# A nanobody against an enterococcal MmcQ/YjbR protein

An isoleucine sits between a proline and a serine in a loop of the target, an MmcQ/YjbR family DNA-binding protein from Enterococcus diestrammenae. The site includes this loop, a second containing glycine and threonine, and nearby helical residues. All structures and binding effects described here come from computation rather than experiment.

Target sequence: MLQRAVVSEYISTNFGTSEDFLFEKHPSFGVFRHPISGKWFGVLMEIPRRKLYVSEADDEDIVILNVKINPELGEILRNKPGIYAAYHMNKQHWVSLDLSQLSELSEVVQLVEDSFKLTR

Starting nanobody: QVQLVESGGGLVQAGDSLRLSCAASGLTSRINAMGWFRQAPGREREFVASIIRNGDTYYGTDSVKGRFAISRDNAKNTMYLQMNSLKPEDTAVYYCAANVRLPGGRFERYWGQGTQVTVSS

Co-folded model of the target and the binder:
Amino acid sequence: MLQRAVVSEYISTNFGTSEDFLFEKHPSFGVFRHPISGKWFGVLMEIPRRKLYVSEADDEDIVILNVKINPELGEILRNKPGIYAAYHMNKQHWVSLDLSQLSELSEVVQLVEDSFKLTR
Amino acid sequence: QVQLVESGGGLVQAGDSLRLSCAASGLTSRINAMGWFRQAPGREREFVASIIRNGDTYYGTDSVKGRFAISRDNAKNTMYLQMNSLKPEDTAVYYCAANVRLPGGRFERYWGQGTQVTVSS
């Protein structure tokens, strides 16, 4: 299980930014913005499992990372373990990475880098 | 503490070019990105272009991309905005901005005073 803090520190360190907690009703939602433009390129969220897995009996909280994608690659990406249609955001342009299904930071690095370039 | 000073603004005719400069001073080693915003009267400040420490560049709209080019001279701690094929719609105050690392892993955006660009038809 990839830890929230590991992902947050990686993004903050490598992209020169920090989590913004913008939502009073969702205090765990952390937004990463481009240093100058302020465009969102990542969102860390703690959500009930049922928000992502429609037929799941287990409703424990999970941590997801939303990142922007090239919509032409969406079907391929969503077929990979741990990558799903985005919770809360545009499902054609974003995916959710379920950190509980991932074990290593290397599994998210390229997707975060791609999101940073796409969100300019 | 970082200070930013813009220069190069002025009055030009549509179709002309201008180059804006932004000189950074102070704790410039803590700057990880620089960029330009502009603000026309009665409008909100809008993102124009940015350049990251690694040299990557980003542009706000398609109408700016292809006409404007951001660049940096690290030896002079100076960022430039080359503006070509200027239109009356480009008339605004142009502000330099820098993203600066603060103690405790925080970041803050610093602003210059702005330089006026006026494009007449």

Numbering runs sequentially along each chain, without an antibody scheme. The binder's Ala33, Phe37, Phe47 and Ser50 surround target Ile36, while its Tyr58 rests against target His34, Phe116 and Arg120. Each round modifies the current lead, the best design so far, and is compared with it.

## CDR2 and its neighbors

Round 1 replaces binder asparagine 32 with glycine and tyrosine 58 with serine. Predicted binding is weaker. Asn32 of CDR1 had hydrogen-bonded to the backbone of target Gly16, and Tyr58 of CDR2 had covered the His34 patch. The variant cannot be placed reliably, and either loss could be responsible.

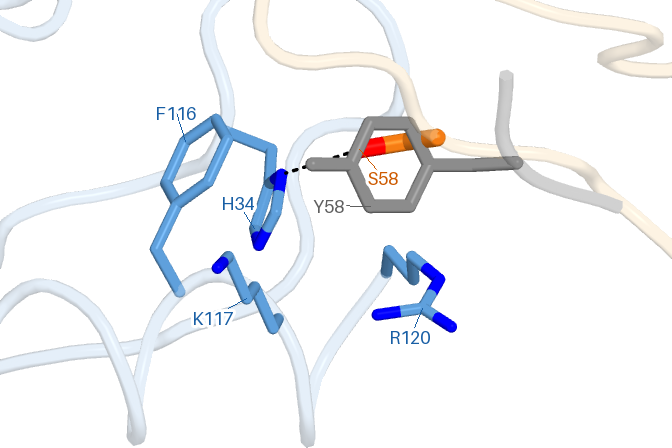
Tyrosine 58 to serine near target His34, Phe116 and Arg120, with the old side chain gray, the new one orange and target residues blue. Only one of the repeated predictions is pictured each time, with dashes for its possible hydrogen bonds; the text goes by what most predictions agree on, which may be fewer bonds.

Round 2 changes binder glycine 35 to isoleucine, serine 50 to aspartate and tyrosine 58 to lysine. The variant is expected to be a much weaker binder, and its position is uncertain. Gly35 and Ser50 both lay by target Ile36, where bulk or a buried charge may fit poorly. Lysine could also repel target Arg120. The starting design remains the current lead.

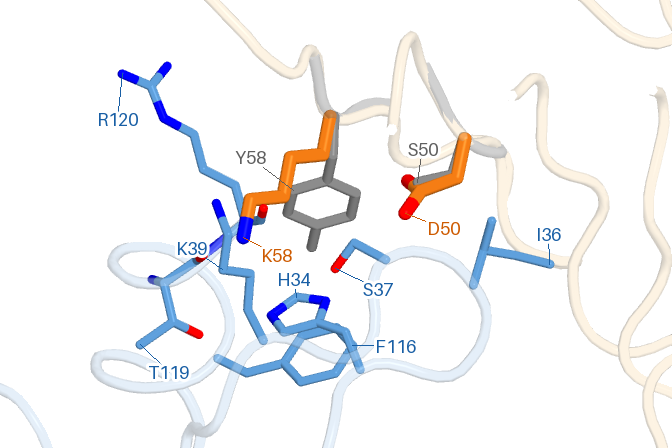
Tyrosine 58 to lysine and serine 50 to aspartate, overlaid on the earlier pose near target His34, Ile36, Phe116 and Arg120.

Round 3 changes binder tyrosine 58 to phenylalanine, which is predicted to strengthen binding. The ring still meets target His34, Phe116 and Arg120. Only the hydroxyl is gone, suggesting that it costs more to remove from water than it earns at this patch. Phe58 enters the current lead.

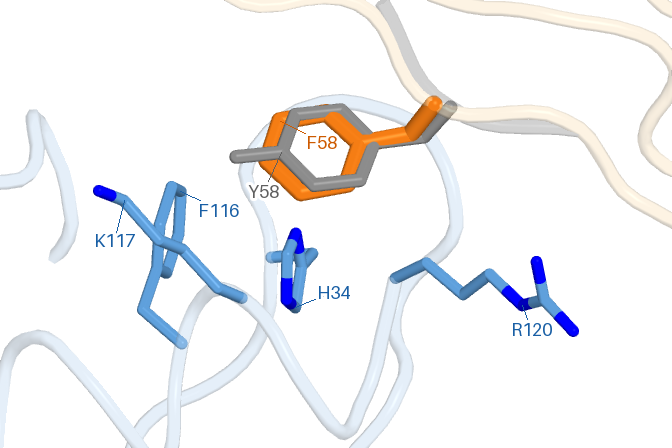
Tyrosine 58 to phenylalanine beside target His34, Phe116 and Arg120.

Round 4 combines binder isoleucine 52 to methionine with asparagine 99 to serine. Together they are predicted to be helpful. Ile52 touched target Phe116, whereas the flexible methionine reaches target Pro35. In CDR3, Ser99 keeps asparagine's contact with Pro35 but loses its hydrogen bond to the target's Gly16 backbone. Binder Arg109 also settles against target Ile36. Better nonpolar fit may outweigh the lost bond, though neither replacement can be credited alone. Both are kept.

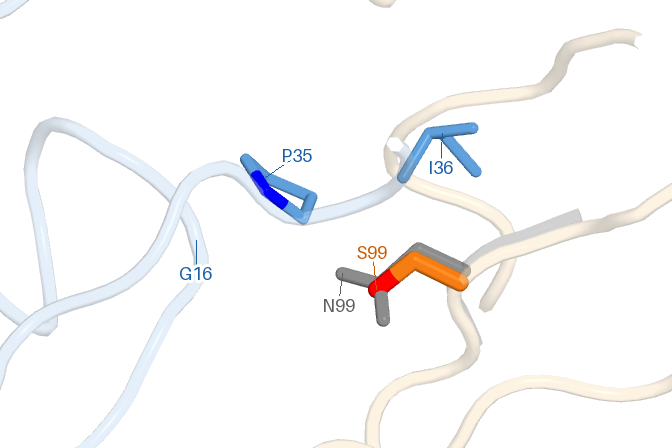
Asparagine 99 to serine near target Gly16, Pro35 and Ile36.

In round 5, binder tyrosine 59 to phenylalanine is predicted to be harmless but brings no gain. Either ring only grazes target Arg120, so the hydroxyl probably matters little this far out. The current lead keeps Tyr59.

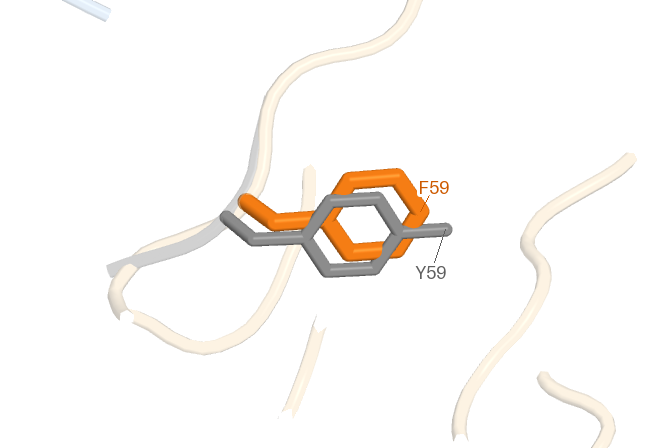
Tyrosine 59 to phenylalanine, with no target residue close enough to draw.

Round 6 changes binder phenylalanine 58 to leucine, and predicted binding is much weaker. Leucine still reaches target Phe116 and Arg120 but loses His34. Hydrophobicity alone seems insufficient: a broad, flat ring spans a patch that a shorter, branched chain cannot. Phe58 stays.

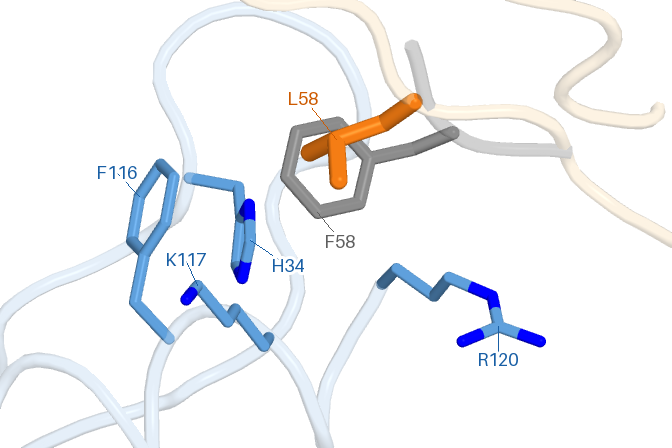
Phenylalanine 58 to leucine beside target His34, Phe116 and Arg120.

## Around target Ile36 and His34

Round 7, binder arginine 109 to leucine, leaves predicted binding about the same. This CDR3 arginine both lay against target Ile36 and hydrogen-bonded to its backbone. Leucine keeps only the nonpolar contact, so the bond appears dispensable, or is offset by leucine's fit. The current lead retains Arg109.

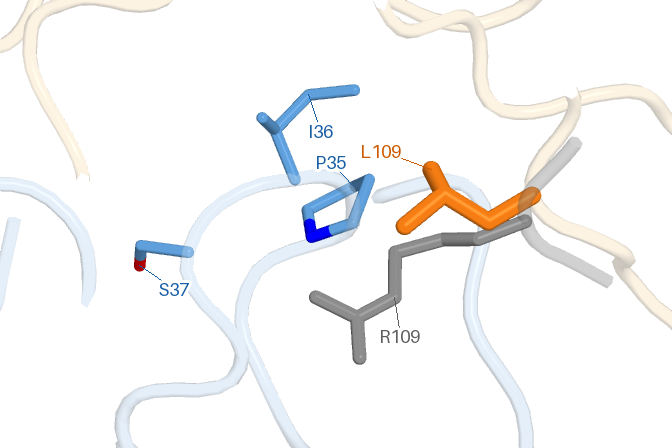
Arginine 109 to leucine near target Pro35, Ile36 and Ser37.

Round 8 pairs binder phenylalanine 58 to tyrosine with leucine 102 to arginine. The pair is predicted to weaken binding and is dropped. Position 102 has no lasting contact with the target in either form, and Tyr58 meets the same target residues as Phe58. The restored hydroxyl is the likelier cause, given round 3, although arginine could act indirectly.

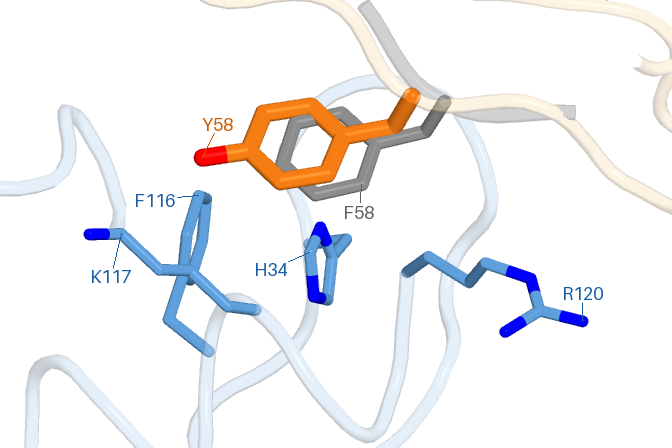
Phenylalanine 58 to tyrosine beside target His34, Phe116 and Arg120.

Round 9 changes binder glycine 35 to histidine, phenylalanine 58 to leucine and tyrosine 59 to lysine. This set is predicted to be very harmful and is discarded. No dependable arrangement of the complex emerges. Leu58 was already costly alone; histidine may add crowding near target Ile36, and lysine puts positive charge near target Arg120.

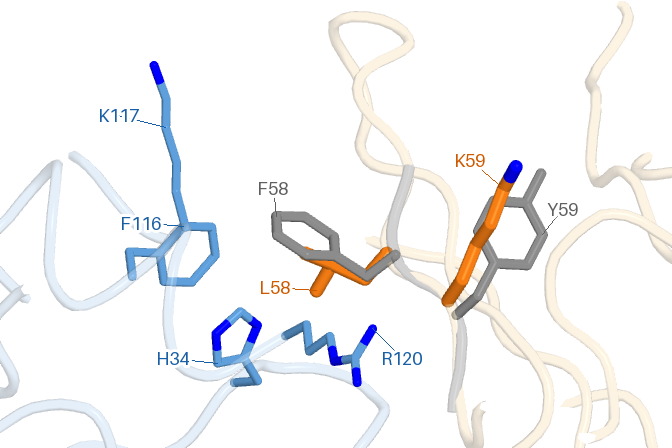
Phenylalanine 58 to leucine and tyrosine 59 to lysine, overlaid on the earlier pose near target His34, Phe116 and Arg120.

Round 10 returns binder phenylalanine 58 to tyrosine and serine 99 to asparagine. Predicted binding is weaker, so neither is kept. Asn99 regains the hydrogen bond to the target's Gly16 backbone, and Tyr58 adds target Lys117 to its contacts. More contacts need not mean a better interface. The hydroxyl may again be costly, while asparagine's own effect remains unresolved.

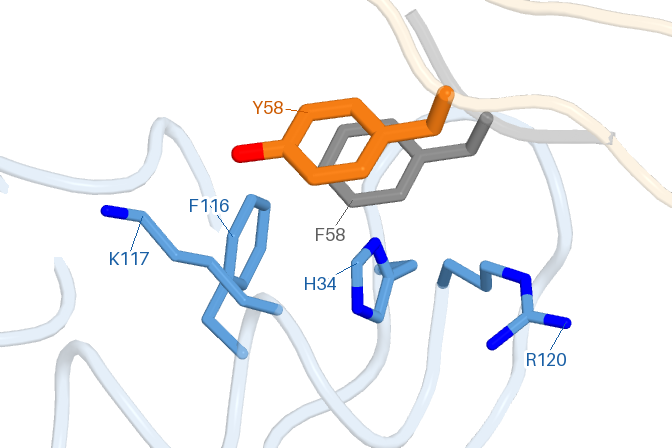
Phenylalanine 58 to tyrosine near target His34, Phe116, Lys117 and Arg120.

## CDR3, CDR1 and the two target loops

In round 11, binder phenylalanine 107 to arginine is predicted to weaken binding greatly. The ring lay over target Gly16 and Thr17, where glycine's lack of a side chain leaves the backbone accessible to a flat group. Arginine instead forms a salt bridge with target Asp20 and a hydrogen bond to the target's Pro35 backbone, but approaches the like charge of target Arg33. Binder Arg101 and Gly105 also gain hydrogen bonds, to target Thr17 and Ser18 respectively. These polar gains apparently cannot repay the lost ring and the repulsion, and Phe107 stays.

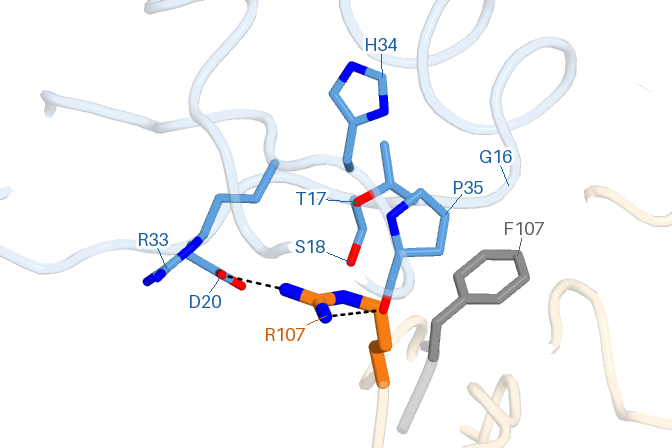
Phenylalanine 107 to arginine among target Gly16, Thr17, Asp20, Arg33 and Pro35.

Round 12 changes binder arginine 30 to glycine, methionine 34 to alanine and glycine 105 to asparagine. The result is expected to be a stronger binder. Position 30 stays clear of the target, and position 34 only brushes target Ile36 before and after. Gly105 skimmed target Ser18, while Asn105 also lightly reaches target Glu9, Ser12 and Thr13. Binder Ser99 loosens its contact with target Pro35. These small shifts do not explain the gain or identify its source. All three replacements join the current lead.

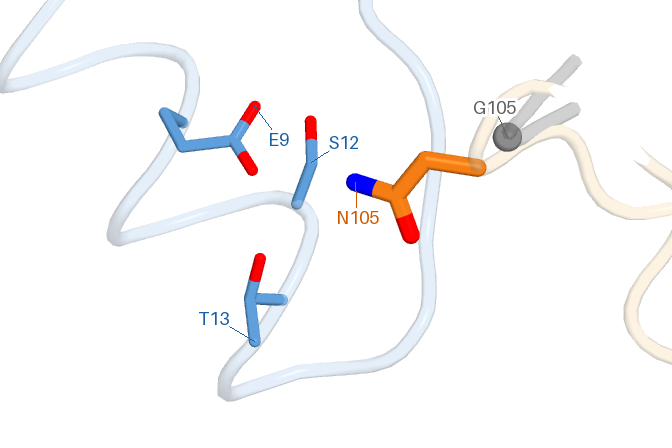
Glycine 105 to asparagine near target Glu9, Ser12 and Thr13.

Round 13 changes binder serine 99 and phenylalanine 107 both to glutamine. Predicted binding is far weaker, with no trustworthy placement on the target, and the current lead stands. Losing the ring over target Gly16 and Thr17 is a plausible cause. Glutamine may also be too long for the space near target Pro35 and Ile36, where Ser99 made only light contact.

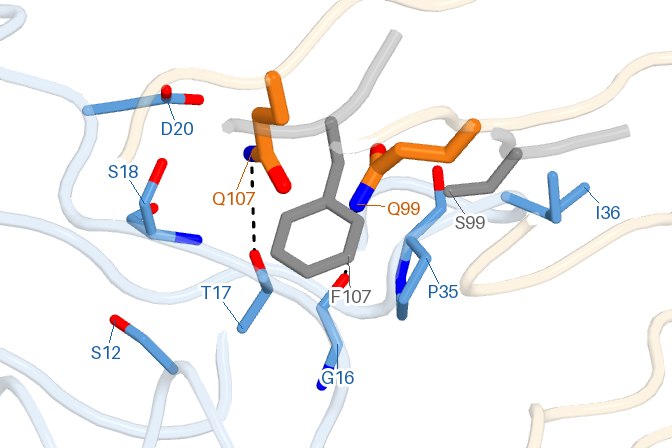
Phenylalanine 107 and serine 99 to glutamine near target Gly16, Thr17, Pro35 and Ile36.

Round 14, binder alanine 97 to serine with phenylalanine 107 to serine, is predicted to be very harmful. Position 97 remains at the fringe of target Ile36. Ser107 only skims target Gly16, Thr17 and Ser18, and renewed contact between binder Ser99 and target Pro35 does not compensate. The missing ring is the likeliest explanation, consistent with round 11. Neither replacement is kept.

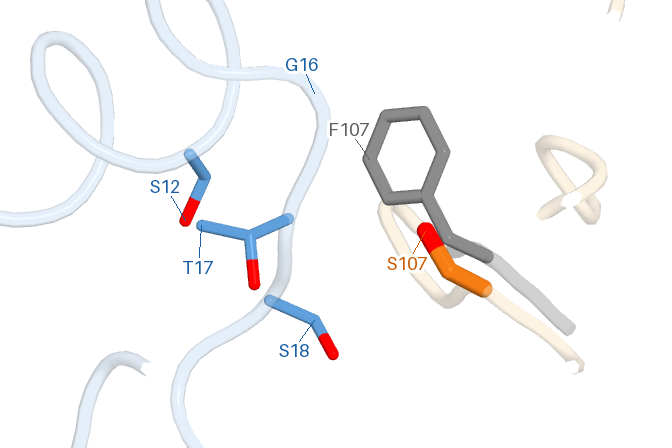
Phenylalanine 107 to serine near target Gly16, Thr17 and Ser18.

Round 15 changes binder alanine 33 to leucine, tyrosine 59 to serine and arginine 109 to threonine. The variant is expected to be a much weaker binder and is set aside. Its binding geometry is unresolved. Ala33 fitted against target Pro35 and Ile36, where leucine may clash. Threonine may fall short of Ile36, which both arginine and leucine reached, while Tyr59 had little contact to lose.

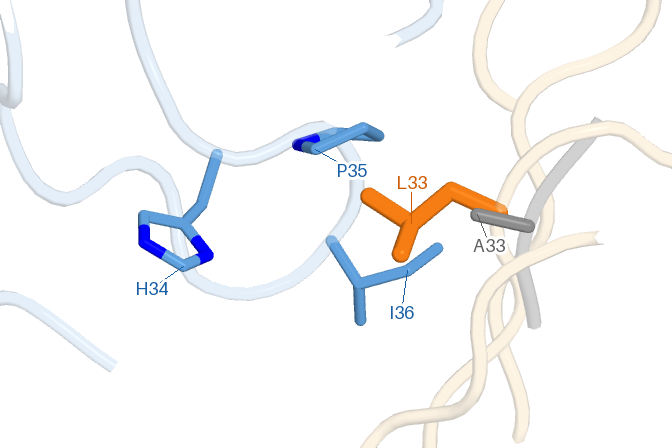
Alanine 33 to leucine, overlaid on the earlier pose near target His34, Pro35 and Ile36.

## The assembled interface

The best design is the current lead from round 12. It differs from the start at Gly30, Ala34, Met52, Phe58, Ser99 and Asn105, and its predicted binding is much stronger, although the modelled interface is only moderately certain.

Final nanobody: QVQLVESGGGLVQAGDSLRLSCAASGLTSGINAAGWFRQAPGREREFVASIMRNGDTFYGTDSVKGRFAISRDNAKNTMYLQMNSLKPEDTAVYYCAASVRLPGNRFERYWGQGTQVTVSS

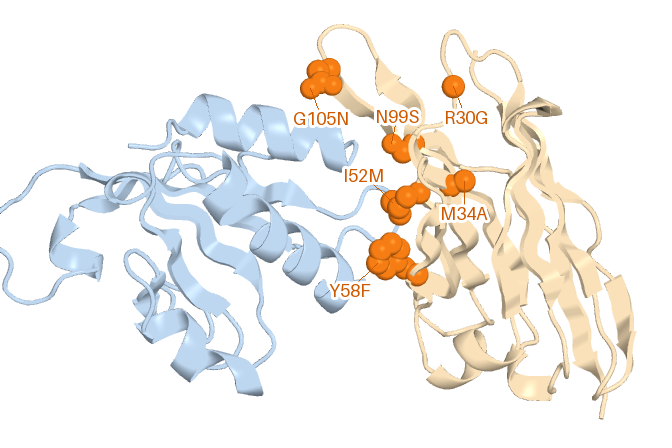
The final complex, with the target pale blue, the binder pale orange and side chains that differ from the start as orange spheres.

## What the target wants

The predictions favor two aromatic anchors on the binder: Phe58 against target His34, Phe116 and Arg120, and Phe107 over target Gly16 and Thr17. At 58, phenylalanine is preferred to tyrosine, and leucine falls well short. At 107, every variant with a polar or charged substitute fares much worse.

Target Ile36 is enclosed by binder Ala33, Phe37, Phe47, Ser50 and Arg109, with leucine an acceptable alternative at 109. Binder Met52 spans target Pro35 and Phe116, and is favored together with Ser99. Binder Asn32 hydrogen-bonds to the target's Gly16 backbone, and binder Asp62 forms an untested salt bridge with target Arg120.

The predictions argue against bulk at binder positions 33 and 35, charge at 50 and lysine near target Arg120, though these cautions rest on combined replacements. Above all, they favor close nonpolar fit over extra polar contacts gained at the expense of a ring.